Q: The target is a type II toxin-antitoxin system HicB family antitoxin from Archaea, possibly just one domain of it.

Target sequence: MEFNVIIEKDDEGWYVASVPQIQGCYTQGKTIQEVLERIKEAIEVCLKADGENVKPMKFIGIQKIEM

Starting minibinder: SKEELFEEVLEKIIEELKGLPGLASIFFLYLRRIYEGRLEIEEFTFDEVYEEFKRTNPNDNYSEEEIRKKFEKMYELFKEFEEEVENQ

This is the structural model for those sequences.
Amino acid sequence: MEFNVIIEKDDEGWYVASVPQIQGCYTQGKTIQEVLERIKEAIEVCLKADGENVKPMKFIGIQKIEM
Amino acid sequence: SKEELFEEVLEKIIEELKGLPGLASIFFLYLRRIYEGRLEIEEFTFDEVYEEFKRTNPNDNYSEEEIRKKFEKMYELFKEFEEEVENQ
Repeated sequence: MEFNVIIEKDDEGWYVASVPQIQGCYTQGKTIQEVLERIKEAIEVCLKADGENVKPMKFIGIQKIEM
Repeated sequence: SKEELFEEVLEKIIEELKGLPGLASIFFLYLRRIYEGRLEIEEFTFDEVYEEFKRTNPNDNYSEEEIRKKFEKMYELFKEFEEEVENQ
């Protein structure tokens, strides 16, 4: 099963990874490599805690929109 | 070993937080920071965990008291982990 991971950089310089298919599933790291390893661990933790709380979504894309 | 103790604590996080994956993710992040020496146990506080939970799980209806009880159990678990690592 594949999960979509969004990686962003916060105002303190940390990389933050989140998983839209799993509410509340996220982690942080100082490098992209670190945050990718940690998000895999976070996904496993979340699925073991509640594997039925995964939203069935197909990836289409990410678009930036200014307001 | 330190790694085996970490895995034992992780299993207990998962068991205690069945049905609360977002909170489990938060506690896992704090455990990882403690394991890596990037966070002292005194910096692991309820107020920070609760604010983070509300921000990352805005549609969750758990009460502050319920989250505090989970935090208190995790705090004791993380404190025991830190002490056991130091005694190895």

A: All the structures and binding outcomes here are computed predictions, not measurements.

Q: Does R33M weaken or strengthen the binder's association with the target?

A: It is predicted to do neither. Arg33, in the binder's second helix, hydrogen-bonds to target Gln28. Methionine cannot replace that bond and finds no lasting contact, while binder Leu29 loses touch with target Tyr26. The bond appears dispensable, but the starting design remains the incumbent.

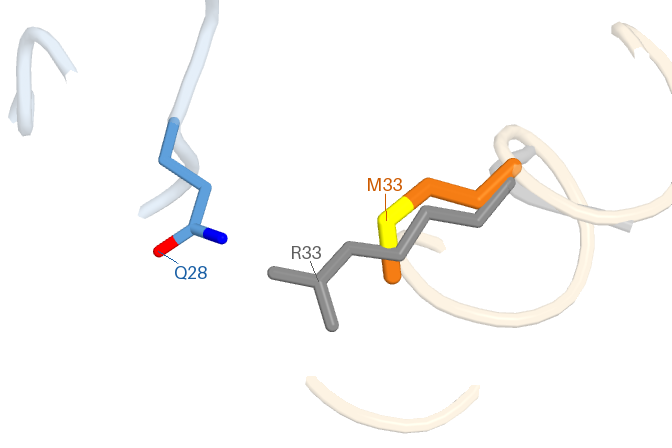
R33M beside target Gln28, with the old side chain gray, the new one orange and the target's residues blue. The close-ups each come from a single predicted structure, whose polar contacts are dashed; the text goes by what most predictions agree on, which may be fewer bonds.

Q: Is S25A bad news for binding?

A: No, good news: predicted binding rises. Ser25, in the same helix, hydrogen-bonds to the backbone of target Tyr26. Alanine gives that up and only brushes target Gly24, Cys25, Tyr26, Val45 and Cys46. A small nonpolar group may suit this largely hydrophobic spot better than a hydroxyl, and alanine also favors helices. This mutant becomes the incumbent.

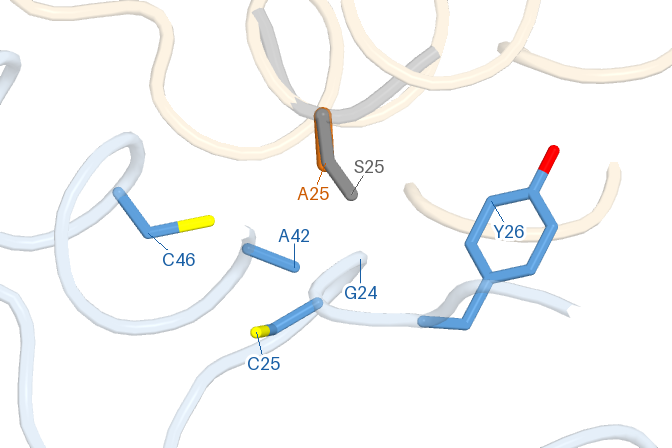
S25A with target Gly24, Cys25, Tyr26 and Cys46.

Q: Any binding benefit from K18M?

A: None, it is a large predicted liability. Lys18, in the loop after the binder's first helix, hydrogen-bonds to the backbone of target Lys48 and rests against Ala49. Methionine keeps the Ala49 contact but has no amino group to donate that bond, which may explain the cost.

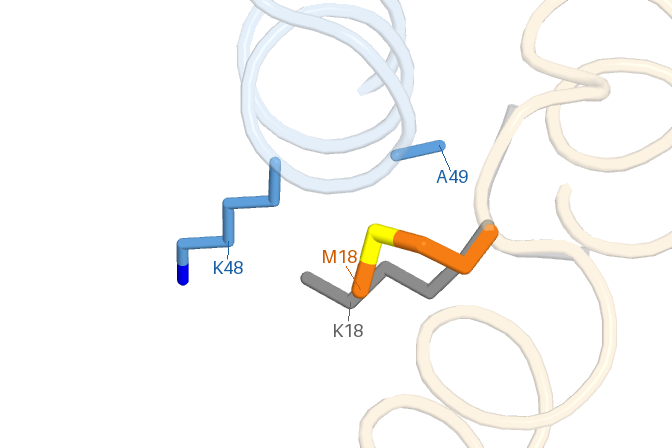
K18M near target Lys48 and Ala49.

Q: Suppose someone swaps in R38W. Is that an upgrade?

A: No, more of a wash in the predictions. The binder's Arg38, in a loop, lies against target Trp14 and Lys30 and forms a salt bridge with Glu34, but sits near the positive charges of Lys30 and the target's own Arg38. Tryptophan keeps only the Lys30 contact. Losing attraction and repulsion together may roughly cancel.

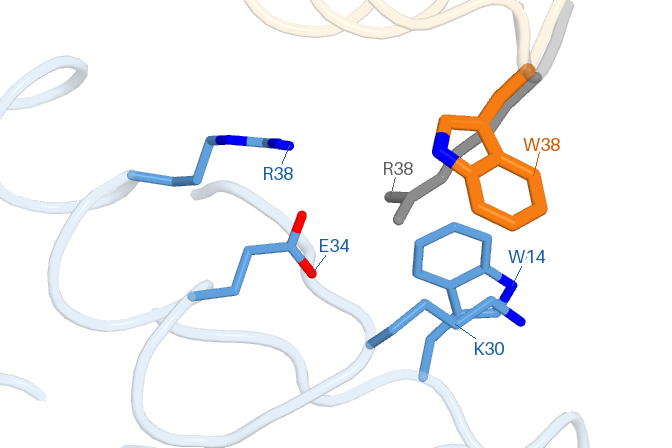
R38W among target Trp14, Lys30, Glu34 and Arg38.

Q: How would you tag F28V+L29K: better, worse or tie?

A: Far worse, as predicted, with no reliable placement on the target. In the incumbent's second helix, Phe28 covers target Glu41, Ala42 and Val45, while Leu29 meets Tyr26 and Gln28. Shrinking one and charging the other plausibly disrupts the hydrophobic center of the interface, though the blame cannot be divided.

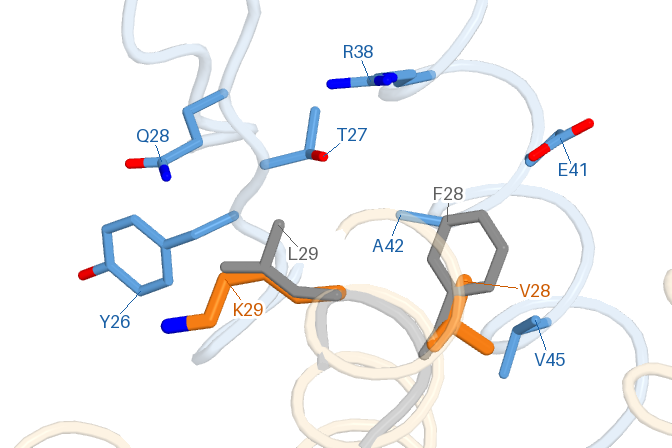
F28V+L29K with target Tyr26, Gln28, Glu41, Ala42 and Val45.

Q: Is binding enhanced by E36K+P58A?

A: No, predicted binding is greatly diminished, and the bound arrangement becomes uncertain. Glu36, in the binder's second helix, forms a salt bridge with target Arg38, while the loop residue Pro58 grazes target Gln23. Lysine would face a like charge in that arginine, and alanine could loosen the loop. Either or both may be responsible.

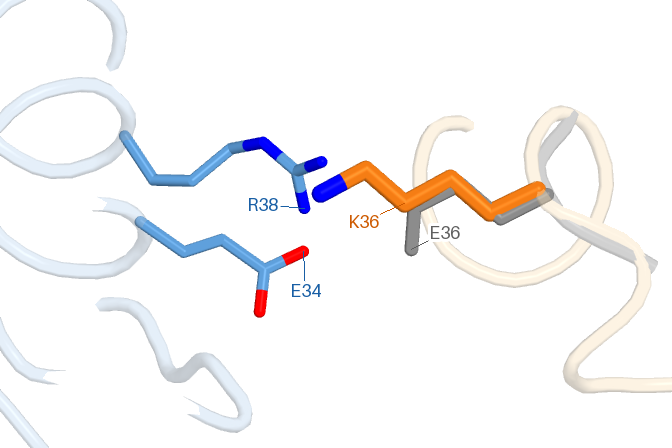
E36K near target Glu34 and Arg38, with the mutant laid onto the earlier design's pose.

Q: Does E36D weaken or strengthen the association?

A: It strengthens it, by prediction. Like glutamate, the binder's Asp36 pairs with target Arg38 while lying near the negative Glu34. The shorter side chain may hold its charge with less freedom to move, but the unchanged contacts do not explain the gain. The incumbent now carries S25A+E36D.

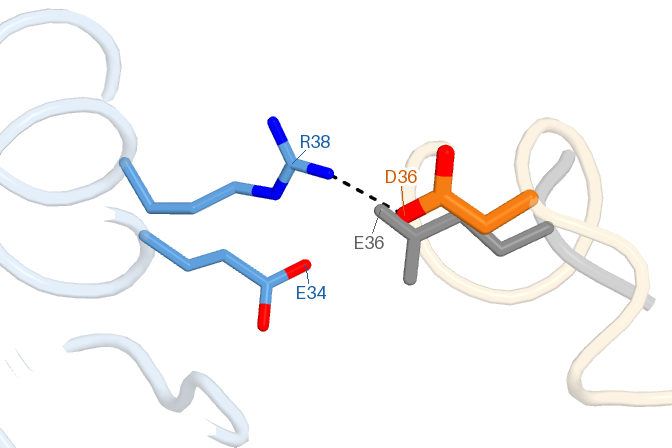
E36D with target Glu34 and Arg38.

Q: Is N57D bad news for binding?

A: Yes, predicted binding suffers badly, and the mutant has no dependable docking position. Asn57, in the loop after the binder's third helix, only skims target Gln23 and Gly24. Aspartate has nearly the same shape, so its charge or altered hydrogen bonding may be the trouble. Such faint contacts cannot account for the size of the drop.

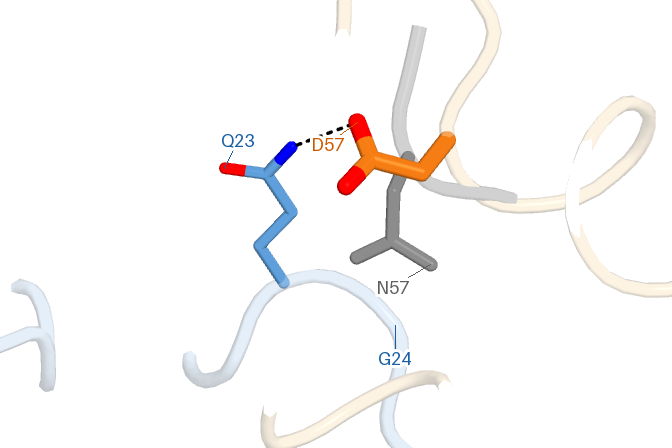
N57D near target Gln23 and Gly24.

Q: Any benefit from I14V?

A: No predicted benefit, no harm. Ile14, in the binder's first helix, leans on target Val45 and Lys48, and the smaller valine still reaches both, although binder Leu10 loses its Val45 contact. Either branched hydrophobic residue seems adequate. The incumbent keeps isoleucine.

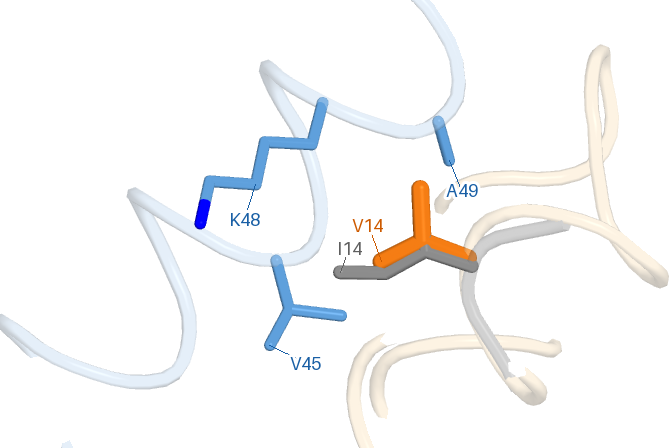
I14V against target Val45 and Lys48.

Q: Would swapping in F28H+N57D be an upgrade?

A: No, a predicted downgrade. The binder's His28 keeps phenylalanine's contacts with target Glu41, Ala42 and Val45 and adds a hydrogen bond to Glu41, while Asp57 has no persistent target contact. Binder Phe6 and Leu10 now reach Glu41, but binder Ile26 leaves target Tyr26, and binder Arg38 loses its bridge to target Glu34. Since N57D alone does even worse, histidine may be softening the damage.

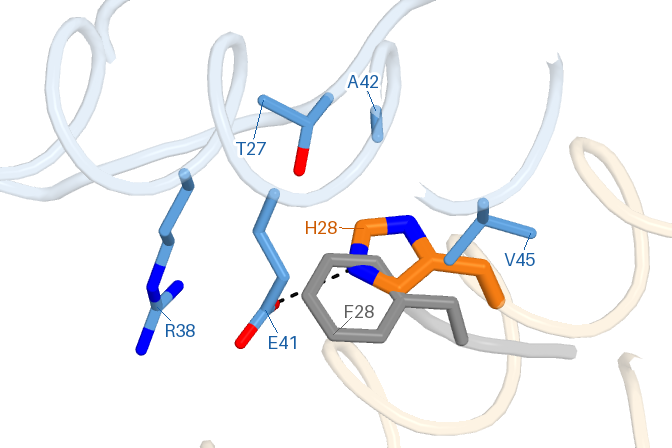
F28H with target Glu41, Ala42 and Val45.

Q: Is N57S better, worse or a tie?

A: A predicted tie. Serine in this binder loop keeps the same glancing contact with target Gln23 and Gly24. Asparagine itself is therefore not essential, which fits the idea that the position tolerates small, neutral polar residues better than a negative charge.

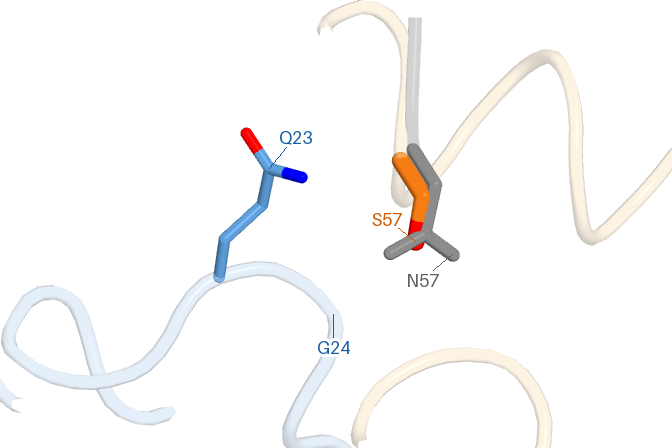
N57S beside target Gln23 and Gly24.

Q: Is binding enhanced by R55E+D60E?

A: No, it is predicted to be essentially unaltered. Arg55, in the binder's third helix, just reaches target Tyr26, and glutamate loses that touch. In the following loop, Glu60 grazes target Gln23 as Asp60 does. Both seem peripheral enough to absorb these changes.

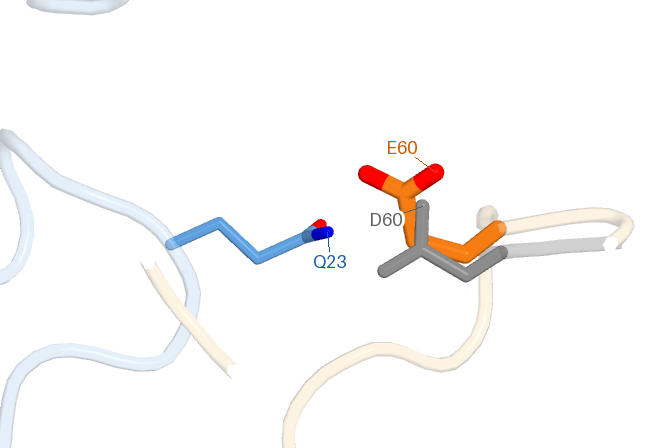
D60E near target Gln23.

Q: Does N59H weaken or strengthen the association?

A: It weakens it sharply in the prediction, leaving the binder's placement in doubt. Asn59, in that same binder loop, has only a faint contact with target Gln23. The bulkier ring might disturb the loop's shape, but the contacts offer no clear explanation.

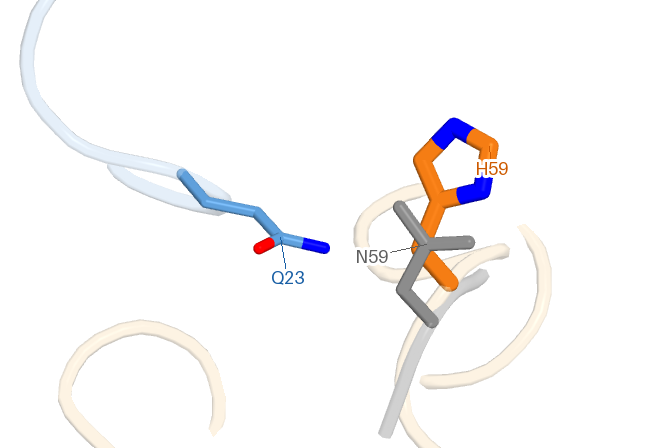
N59H near target Gln23.

Q: Is K18R+D36N bad news?

A: Yes, predicted binding suffers heavily, and no trustworthy complex emerges. Arginine keeps the charge of binder Lys18 but changes the group that bonds to the backbone of target Lys48. Asparagine removes the charge that binder Asp36 offers target Arg38. Both could hurt, and this mutant cannot separate them.

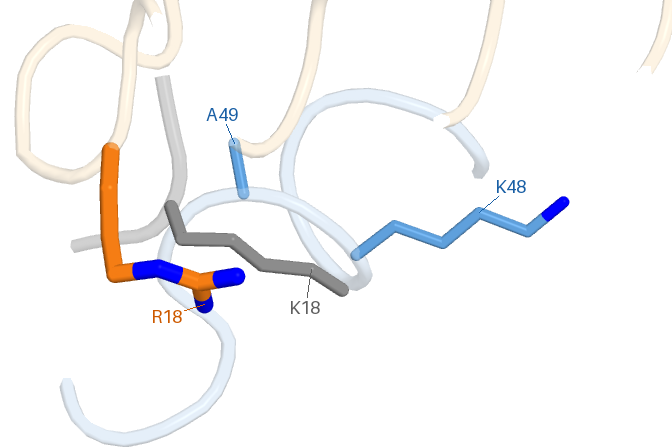
K18R near target Lys48 and Ala49.

Q: Any benefit from I14V+F28Y?

A: Yes, a predicted benefit. The binder's Val14 still meets target Val45 and Lys48. Tyr28 keeps a ring against target Glu41 and Ala42, no longer against Val45, and adds hydrogen bonds to Glu41 and the backbone of target Arg38. Binder Phe6 now meets Glu41, and Leu10 trades Val45 for Glu41. Because I14V alone is neutral, tyrosine probably supplies the gain, its hydroxyl engaging polar groups that phenylalanine cannot. Both mutations join the incumbent.

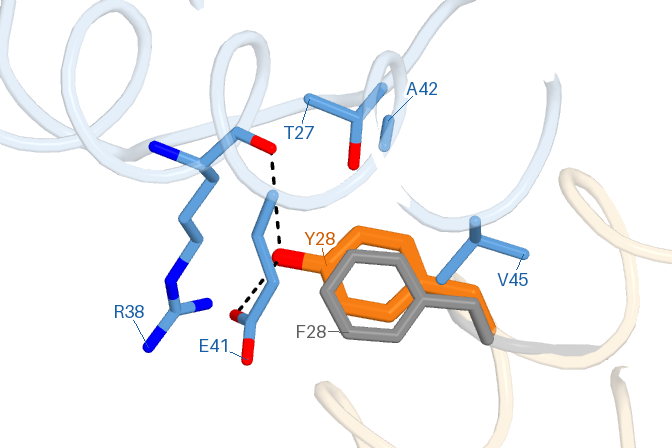
F28Y with target Arg38, Glu41, Ala42 and Val45.

Q: Suppose someone swaps in S63T. An upgrade?

A: No, the prediction is a wash. Neither serine nor threonine at this binder loop position makes steady contact with the target, so the extra methyl group presumably has little to affect.

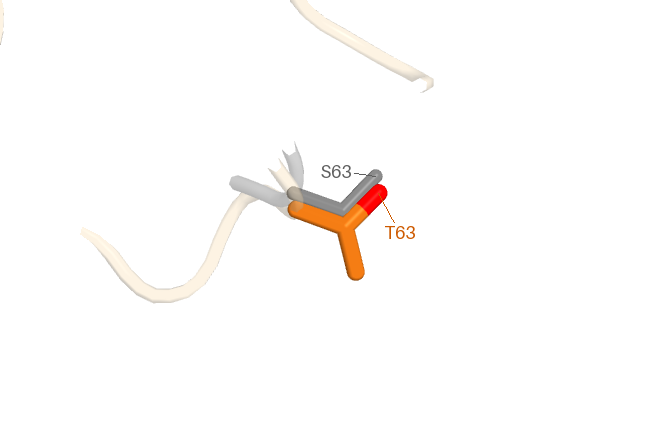
S63T, with no target residue close enough to be drawn.

Q: How would you tag P21I: better, worse or tie?

A: Worse, as modelled. Pro21, early in the binder's second helix, nestles against target Cys46, Asp50 and Asn53. Isoleucine keeps the first two and exchanges Asn53 for target Ile22. Elsewhere, binder Leu10, Ala25 and Asp36 gain contacts with target Val45, Cys25 and Trp14 respectively, but binder Ile26 loses target Tyr26, and binder Arg33 loses its bond to target Gln28. Proline's compact, rigid ring may seat the helix better.

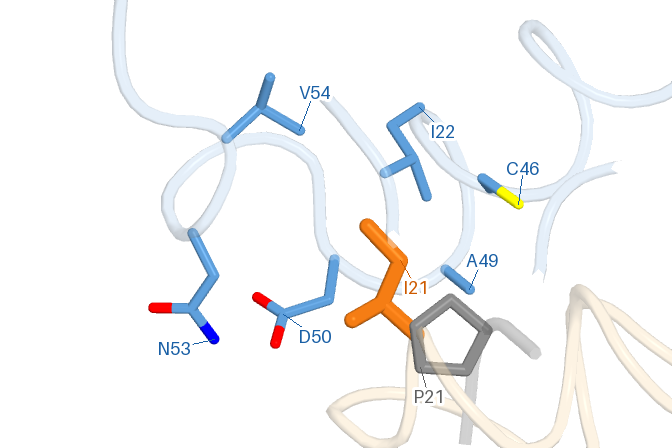
P21I among target Ile22, Cys46, Asp50 and Asn53.

Q: Which design comes out best overall?

A: The one carrying I14V+S25A+F28Y+E36D. It is predicted to bind far better than the starting design, with a confidently modelled interface.

Its sequence: SKEELFEEVLEKIVEELKGLPGLAAIFYLYLRRIYDGRLEIEEFTFDEVYEEFKRTNPNDNYSEEEIRKKFEKMYELFKEFEEEVENQ

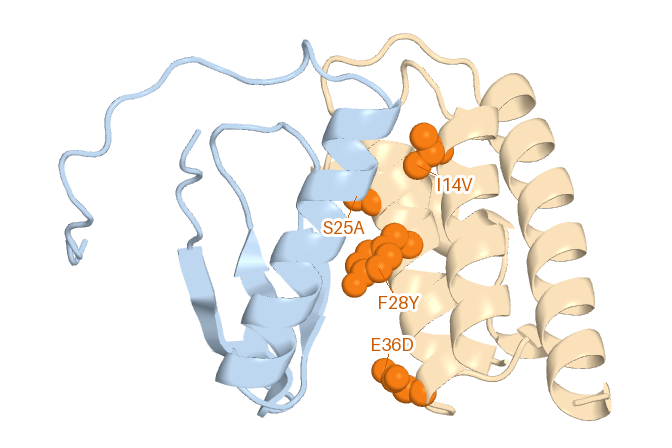
The whole final complex, with the target pale blue, the binder pale orange and the side chains that differ from the start as orange spheres.

Q: What does this target want from a binder?

A: The predictions favor a largely hydrophobic center with well-placed polar groups around it. The binder's second helix carries most of the interface: proline at 21 against target Cys46, small nonpolar alanine at 25, and tyrosine at 28 to combine ring contact with hydrogen bonds to the target's helix. Binder Ile26 and Leu29, with Glu52 and Thr56 from the third helix, surround target Tyr26. Position 14 takes isoleucine or valine against target Val45.

Among charged residues, the predictions favor an acid at binder position 36, preferably aspartate, facing target Arg38. Binder Arg32 forms a salt bridge with target Glu41, though its importance is untested. Lysine is the safest choice at 18, even though it has no clear contact in the final complex. Binder positions 33, 38, 55, 60 and 63 tolerate the substitutions tried.

The predictions argue against methionine at 18, isoleucine at 21, aspartate at 57 and histidine at 59. Shrinking 28, charging 29 and removing the negative charge at 36 also look risky, though each appears only alongside another mutation. The loop around 57 and 59 deserves particular care, because its light contact with the target does not make it safe to change.